An exposed β-sheet poses a mixed chemical problem: its nonpolar side chains need covering, its edge offers backbone hydrogen bonds, and nearby charges need partners or continued access to water. The site considered here, on the PsbP protein from Xanthomonadales, combined all three features.

The target sequence was: MFARPILALLTLFGAASAVAAADYSLNDGIVTFNAPDDWPVIMQMTEGSPQVVAFQVKDPADSGTDEASRVSVTTRKLDDAQAFQAFVSTSMEKARQTPGYESENGPDGSSSLRYSGLNAKTRYKYRESYFFQNGIGVQLRCAHPVLKNTSAAWLAAFDRGCEQVAASLQRK

The starting design, an 84-residue minibinder, was: MASAAEVVLEAIMEFIMADNIDDSEEFKAAIREFAKEAKKKGLSLKEALKELMKEHGFELYDNDGGGNPLEKIVEYIEKVVKEQ

In silico complex, binder last:
Amino acid sequence: MFARPILALLTLFGAASAVAAADYSLNDGIVTFNAPDDWPVIMQMTEGSPQVVAFQVKDPADSGTDEASRVSVTTRKLDDAQAFQAFVSTSMEKARQTPGYESENGPDGSSSLRYSGLNAKTRYKYRESYFFQNGIGVQLRCAHPVLKNTSAAWLAAFDRGCEQVAASLQRK
Amino acid sequence: MASAAEVVLEAIMEFIMADNIDDSEEFKAAIREFAKEAKKKGLSLKEALKELMKEHGFELYDNDGGGNPLEKIVEYIEKVVKEQ
């Protein structure tokens, strides 16, 4: 009952190295998504509830500080759509409590929550998307620090990666 | 809906993601309940956290040289318990 295939996590990331995108599975396959294969995983929790896959996406403009661009897909078991709605509402209220919160409505309408705020002394921009899949609530959260020298090309690639994950979660 | 274990897992994710830590009284109360349950089982906080992480298949790929995040999480829980 506590025999886990610990080695599978490392081989999963390495085994996808020949492909432009990597596939991930959470909650016994109920939640699947696809992400750029050059996004390194920094954390996984793959049993019970909640579960998560988290990525650190390096911005070349980052001087190597701990404050880095991050993407996470987090799942949790929720009893029904009402529980999911409450979870989304609570998450949005938590976002509004972020120090220095500023709403940044997205061009894609109401499909995601966009805002900026302070983490320690650095302003971050956040994009959060929510999905409900067969009793599993899913949050996609993409965050990057606002840095003076971040290139437009990197921002576009980061946003495309975030959209790739979102589209693969929405695939229904 | 949010059990004490679920709140502690959320705190772990916030520490590792370098996010702002939730400081609401509801969040802290759940942290304290986790500590109470560990004591009832005769477990130290570190033992209870290790059990929880193992139960959830926790894997961390940390190469920043920042030390063991488990110790930092234990210190945080102890601080919340003592602030009561």

All structures and binding outcomes described here came from computation, not experiment.

In the starting model, the binder's first helix lay across target M43, M45 and V52, and the following loop reached target L118, N119 and R141. A short binder strand paired with the backbone of target I42 and Q44. Each step introduced one or more swaps into the incumbent, the best design so far. Residues not marked as the target's belong to the binder.

## Step 1: L9T

The L9T variant was predicted to bind less tightly than the incumbent. Both side chains rested against target M45 from the first helix, but the shorter, polar threonine probably covered it less well, and its β-branching suits helices poorly.

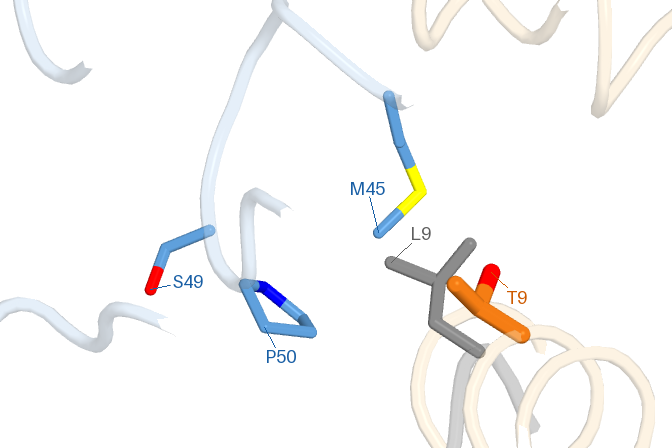
L9T beside target M45, S49 and P50, with the old side chain gray, the new one orange and target residues blue. These views use one predicted model apiece and draw its polar contacts as dashes; only those that persist from model to model count as bonds in the text.

## Step 2: E10L

Introduced into the incumbent, E10L produced no net change in modelled binding and was not kept. This first-helix glutamate had formed salt bridges with target R76 and K94, whereas leucine only grazed target P50 and R76. A new contact between E6 and target P50 may have compensated, or the bridges may have contributed little.

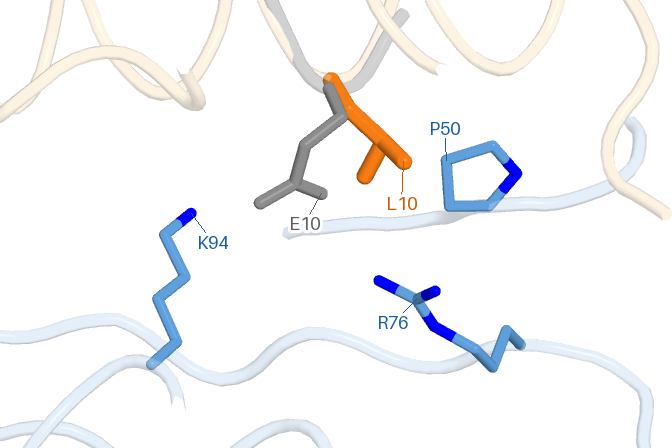
E10L with target P50, R76 and K94.

## Step 3: L9F, M13I, K54E

Together, L9F, M13I and K54E amounted to a predicted loss. F9 reached target P50 as well as M45, but I13, one helical turn along, held only target M45 and V52, giving up M43 and P50. Position 54 made no lasting contact, while D19 and N20 lost their bonds to target R141 and L118. No single swap could be blamed.

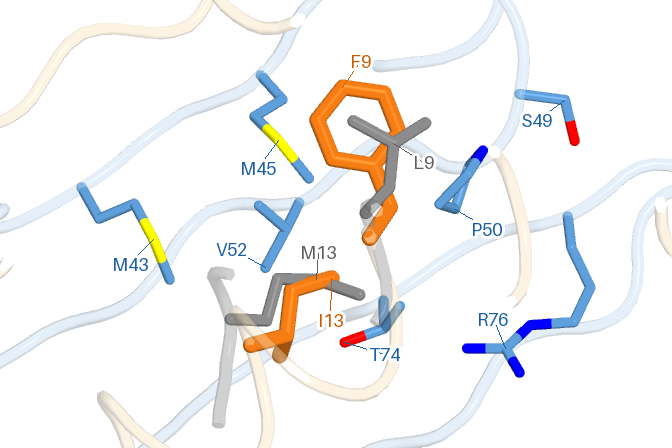
L9F and M13I with target M43, M45, P50 and V52.

## Step 4: H56N, L60F, Y61P

The variant carrying H56N, L60F and Y61P was expected to bind far less tightly, and could not be placed reliably on the target. H56, in the third helix, had hydrogen-bonded to target T46 and E47; in the strand, L60 had brushed the surface and Y61 had paired with target I42. Proline lacks a backbone NH, making disrupted pairing a plausible but unisolated cause.

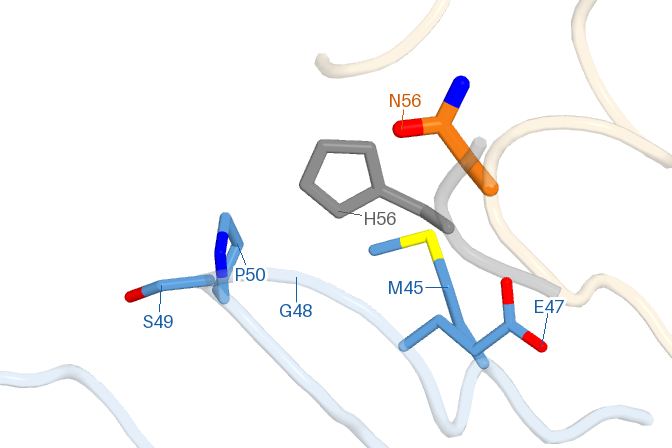
H56N near target M45, E47, G48 and S49.

## Step 5: E14W

Placed in the first helix, E14W left computed binding about level and was set aside. A salt bridge to target K94 gave way to packing against the same lysine, suggesting that its charged tip and hydrocarbon stem offered comparable rewards.

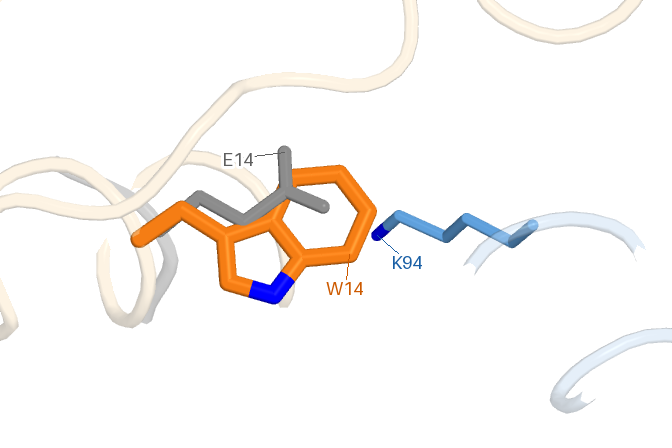
E14W beside target K94.

## Step 6: F58H

By the prediction, F58H was a large loss, with no dependable bound arrangement. From the loop before the strand, phenylalanine had covered target M43 and M45. The smaller, more polar histidine was presumably a poor partner for these greasy side chains.

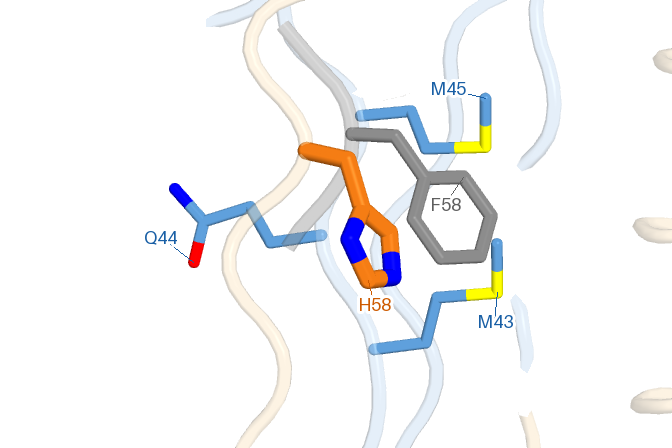
F58H with target M43, Q44 and M45.

## Step 7: D22A

The D22A variant was modelled to bind about as tightly as the incumbent, which stayed in place. Neither side chain at this loop position engaged the target consistently, so the charge appeared dispensable.

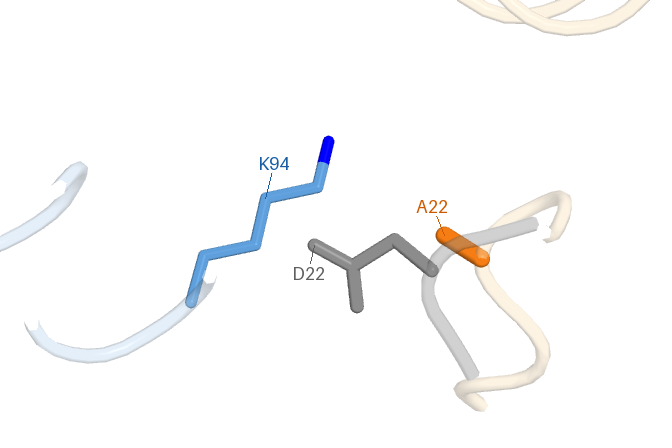
D22A shown with target K94.

## Step 8: K54R

Introduced into the third helix, K54R made no appreciable difference to predicted binding and was not retained. It preserved the positive charge, and neither residue held a stable contact with the target.

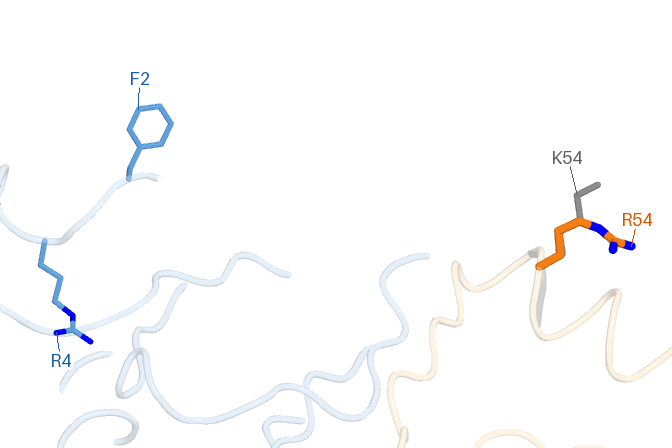
K54R shown with target F2 and R4.

## Step 9: L9K

L9K represented a predicted gain and gave a new incumbent. Lysine still lay against target M45, its long hydrocarbon stem perhaps supplying coverage that threonine could not. The backbones of M17 and A18 gained hydrogen bonds to target R141 and Y126, and M17 exchanged packing against target R70 for V52. Salt bridges from E10 to target R76 and E14 to target K94 disappeared, so the benefit may have come from a wider resettling of the helix.

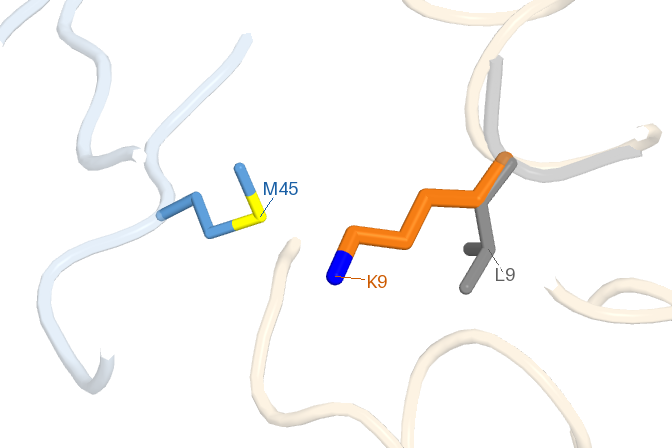
L9K beside target M45, with the old binder laid onto the new pose.

## Step 10: F58V

The F58V variant was computed to bind less tightly than the new incumbent. Valine still touched target M43 and M45, but the recently gained backbone bonds vanished, along with A18's contact with target Y124. Taken with the histidine result, this suggested that position 58 needed both bulk and nonpolar character.

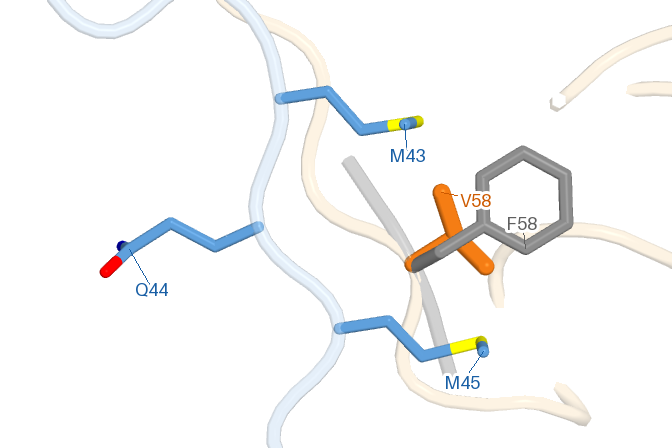
F58V with target M43, Q44 and M45.

## Step 11: I16V

Made near the end of the first helix, I16V weakened predicted binding. Valine kept the contact with target M43 and the backbone bond to target R70, but no longer reached target I42. That lost packing may have outweighed the restored salt bridge between E14 and target K94.

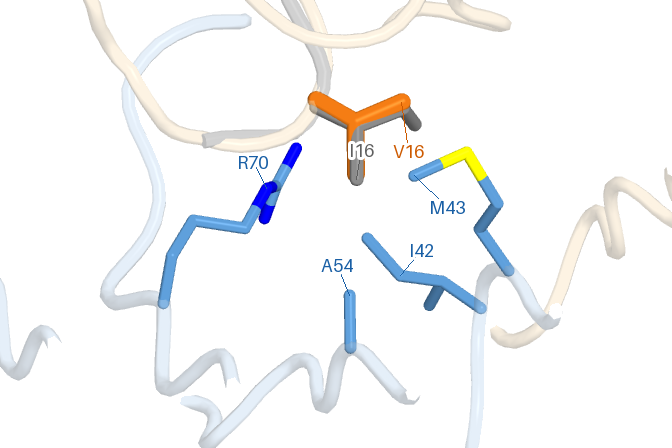
I16V with target I42, M43, A54 and R70.

## Step 12: N20D, N63P, K72R

The combination of N20D, N63P and K72R was a large modelled loss. Loop residue 20 lost its hydrogen bond to the backbone of target L118, plausibly because aspartate lacks asparagine's donor. In the fourth helix, R72 failed to preserve the salt bridge to target D66, while loop residue 63 moved from target Q56 to P40 and I42. The backbone bonds to target R141 and Y126 also went; individual contributions remained unresolved.

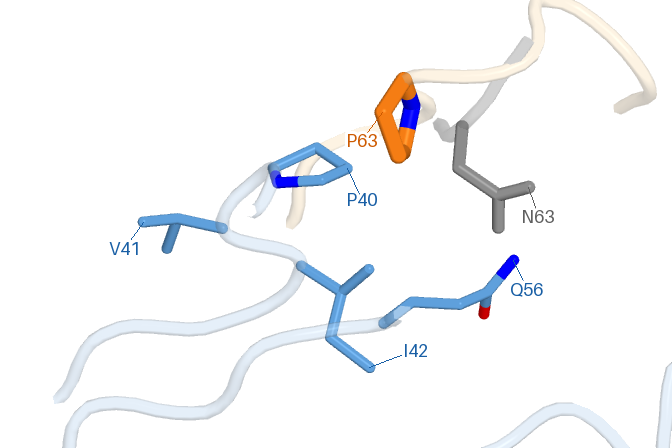
N63P with target P40, V41, I42 and Q56.

## Step 13: N20H, G66R, K72N

With N20H, G66R and K72N, the binder was expected to hold less tightly. The links from positions 20 and 72 to target L118 and D66 were again absent. The new loop arginine touched target D66 but approached the like charge of target R70. Any of these changes could have contributed.

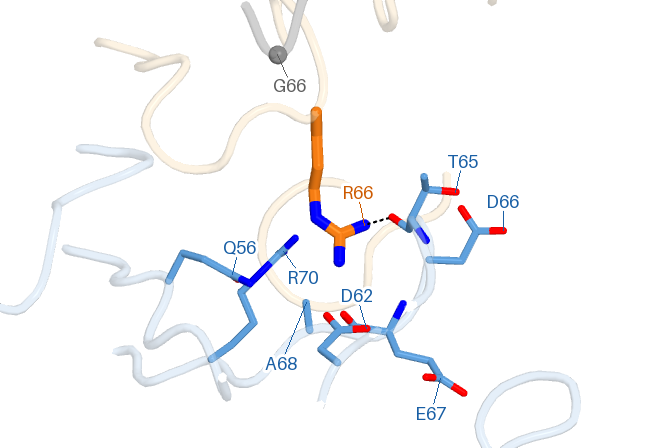
G66R near target Q56, D66 and R70, with the old binder laid onto the new pose.

## Step 14: I16V, D19M, N68K

Introduced together, I16V, D19M and N68K improved predicted binding, and all three joined L9K in the incumbent. Loop residue 19 traded salt bridges with target K94 and R141 for packing against both, while K68 had no persistent partner. V16 this time reached target I42. Elsewhere, I12 met target M43, E14 bridged to target K94, and the F15 backbone bonded to target R70, although M17 lost some packing. Since I16V alone had been unfavorable, the gain probably depended on one or both of its companions.

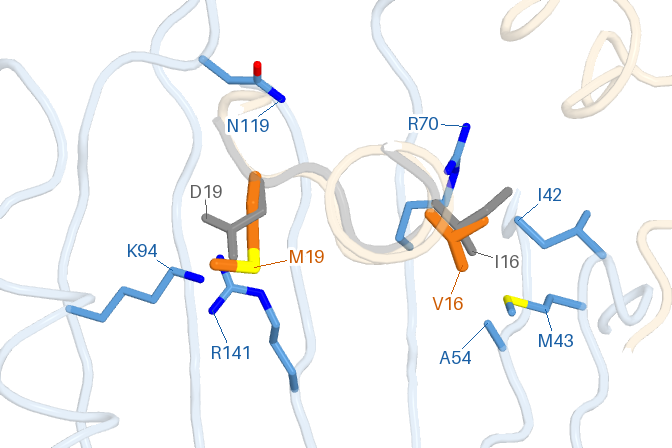
I16V and D19M with target I42, M43, R70, K94 and R141.

## Step 15: M17L, L60F, P69Y

Taken together, M17L, L60F and P69Y were a setback for computed binding. L17 kept its backbone bond to target R141 but packed against target S72 instead. F60 stayed on target M43, and position 69, in the fourth helix, exchanged packing against target I42 for a hydrogen bond to target R70. Contacts lost by I12, F15 and V16 may have outweighed the new polar links.

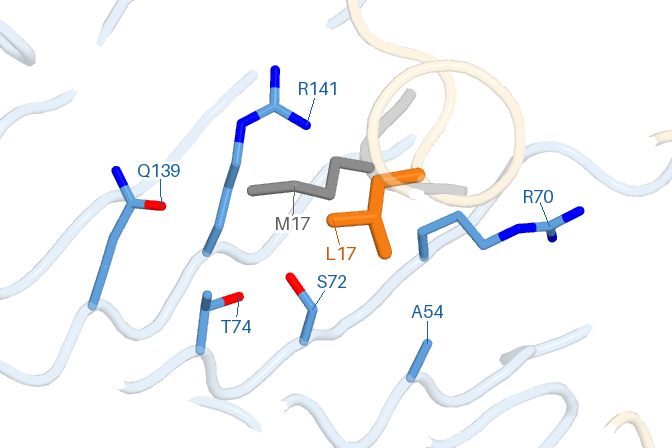
M17L with target R70, S72, Q139 and R141.

## Step 16: Y61P

The Y61P variant was predicted to bind far less tightly than the incumbent. Tyrosine had lain along target V41 through Q44, pairing with the backbone of target I42 and hydrogen-bonding to target Q44. Proline retained only packing against target I42, and the binder shifted. Removing both the ring and the backbone NH probably undermined the strand pairing.

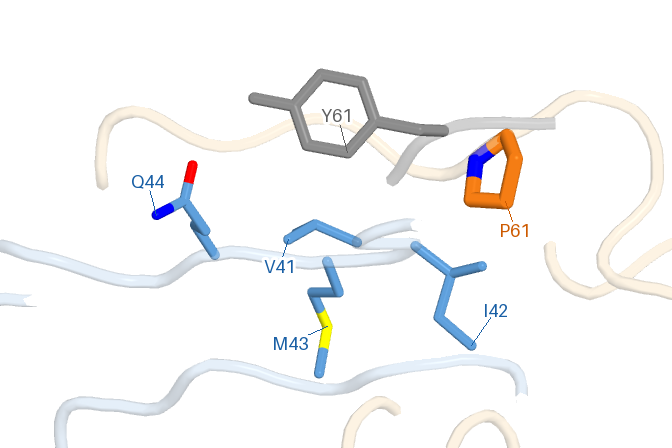
Y61P with target V41, I42, M43 and Q44.

## Step 17: M13I, L60F, D64A

Added to the incumbent, M13I, L60F and D64A produced no net change in modelled binding and were not adopted. Position 13 exchanged target M43 for P50, F60 remained on target M43, and loop residue A64 found target I42. K9 gained hydrogen bonds to the target backbone while I12, E14 and F15 lost contacts, apparently an even trade.

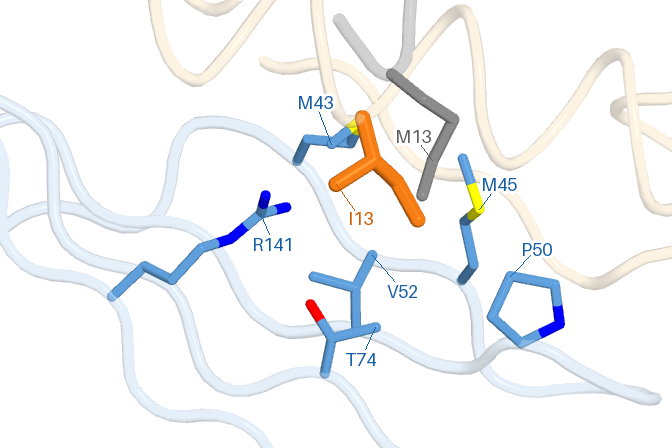
M13I with target M43, M45, P50 and V52.

## Step 18: E59T, Y61P, P69Y

On the computed evidence, E59T, Y61P and P69Y were a loss. Strand positions 59 and 61 surrendered their backbone pairing with target Q44 and I42, and the binder again moved. New hydrogen bonds from Y69 to target R70 and from K9 to target E47 and P50 may explain why the penalty was milder than for Y61P alone.

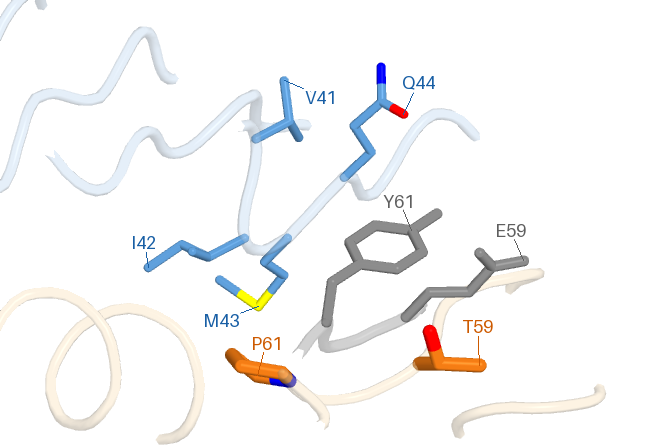
E59T and Y61P with target V41, I42, M43 and Q44.

## The resulting design

The best design arose in step 14, carried L9K, I16V, D19M and N68K, and was predicted to bind far better than the start, with a confidently modelled interface.

Its sequence was: MASAAEVVKEAIMEFVMAMNIDDSEEFKAAIREFAKEAKKKGLSLKEALKELMKEHGFELYDNDGGGKPLEKIVEYIEKVVKEQ

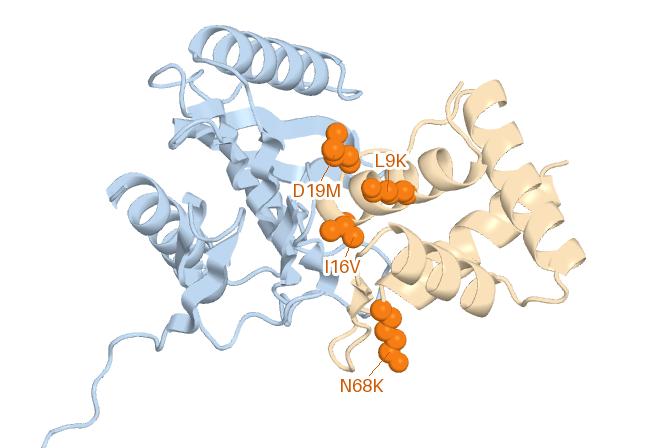
The whole final complex, with the target pale blue, the binder pale orange and side chains differing from the start as orange spheres.

The predictions favored a binder that paired with the target's strand and covered its exposed nonpolar side chains. E59 and Y61 supplied the backbone pairing, while a large nonpolar ring at 58, supported by I12, M13 and V16, covered target I42, M43 and M45. At position 9, long-chained lysine outperformed leucine, which outperformed threonine.

Around target R70, Y126 and R141, the favored design used backbone hydrogen bonds from residues 15 to 18. It also carried methionine at 19, an asparagine donor at 20 and a lysine at 72 facing target D66, although these positions were tested only in combinations. The charges at 10, 14 and 22 appeared individually replaceable. The predictions argued against proline at 61 and a smaller or more polar residue at 58, and, less certainly, against giving up the N20 and K72 contacts or placing positive charge beside target R70.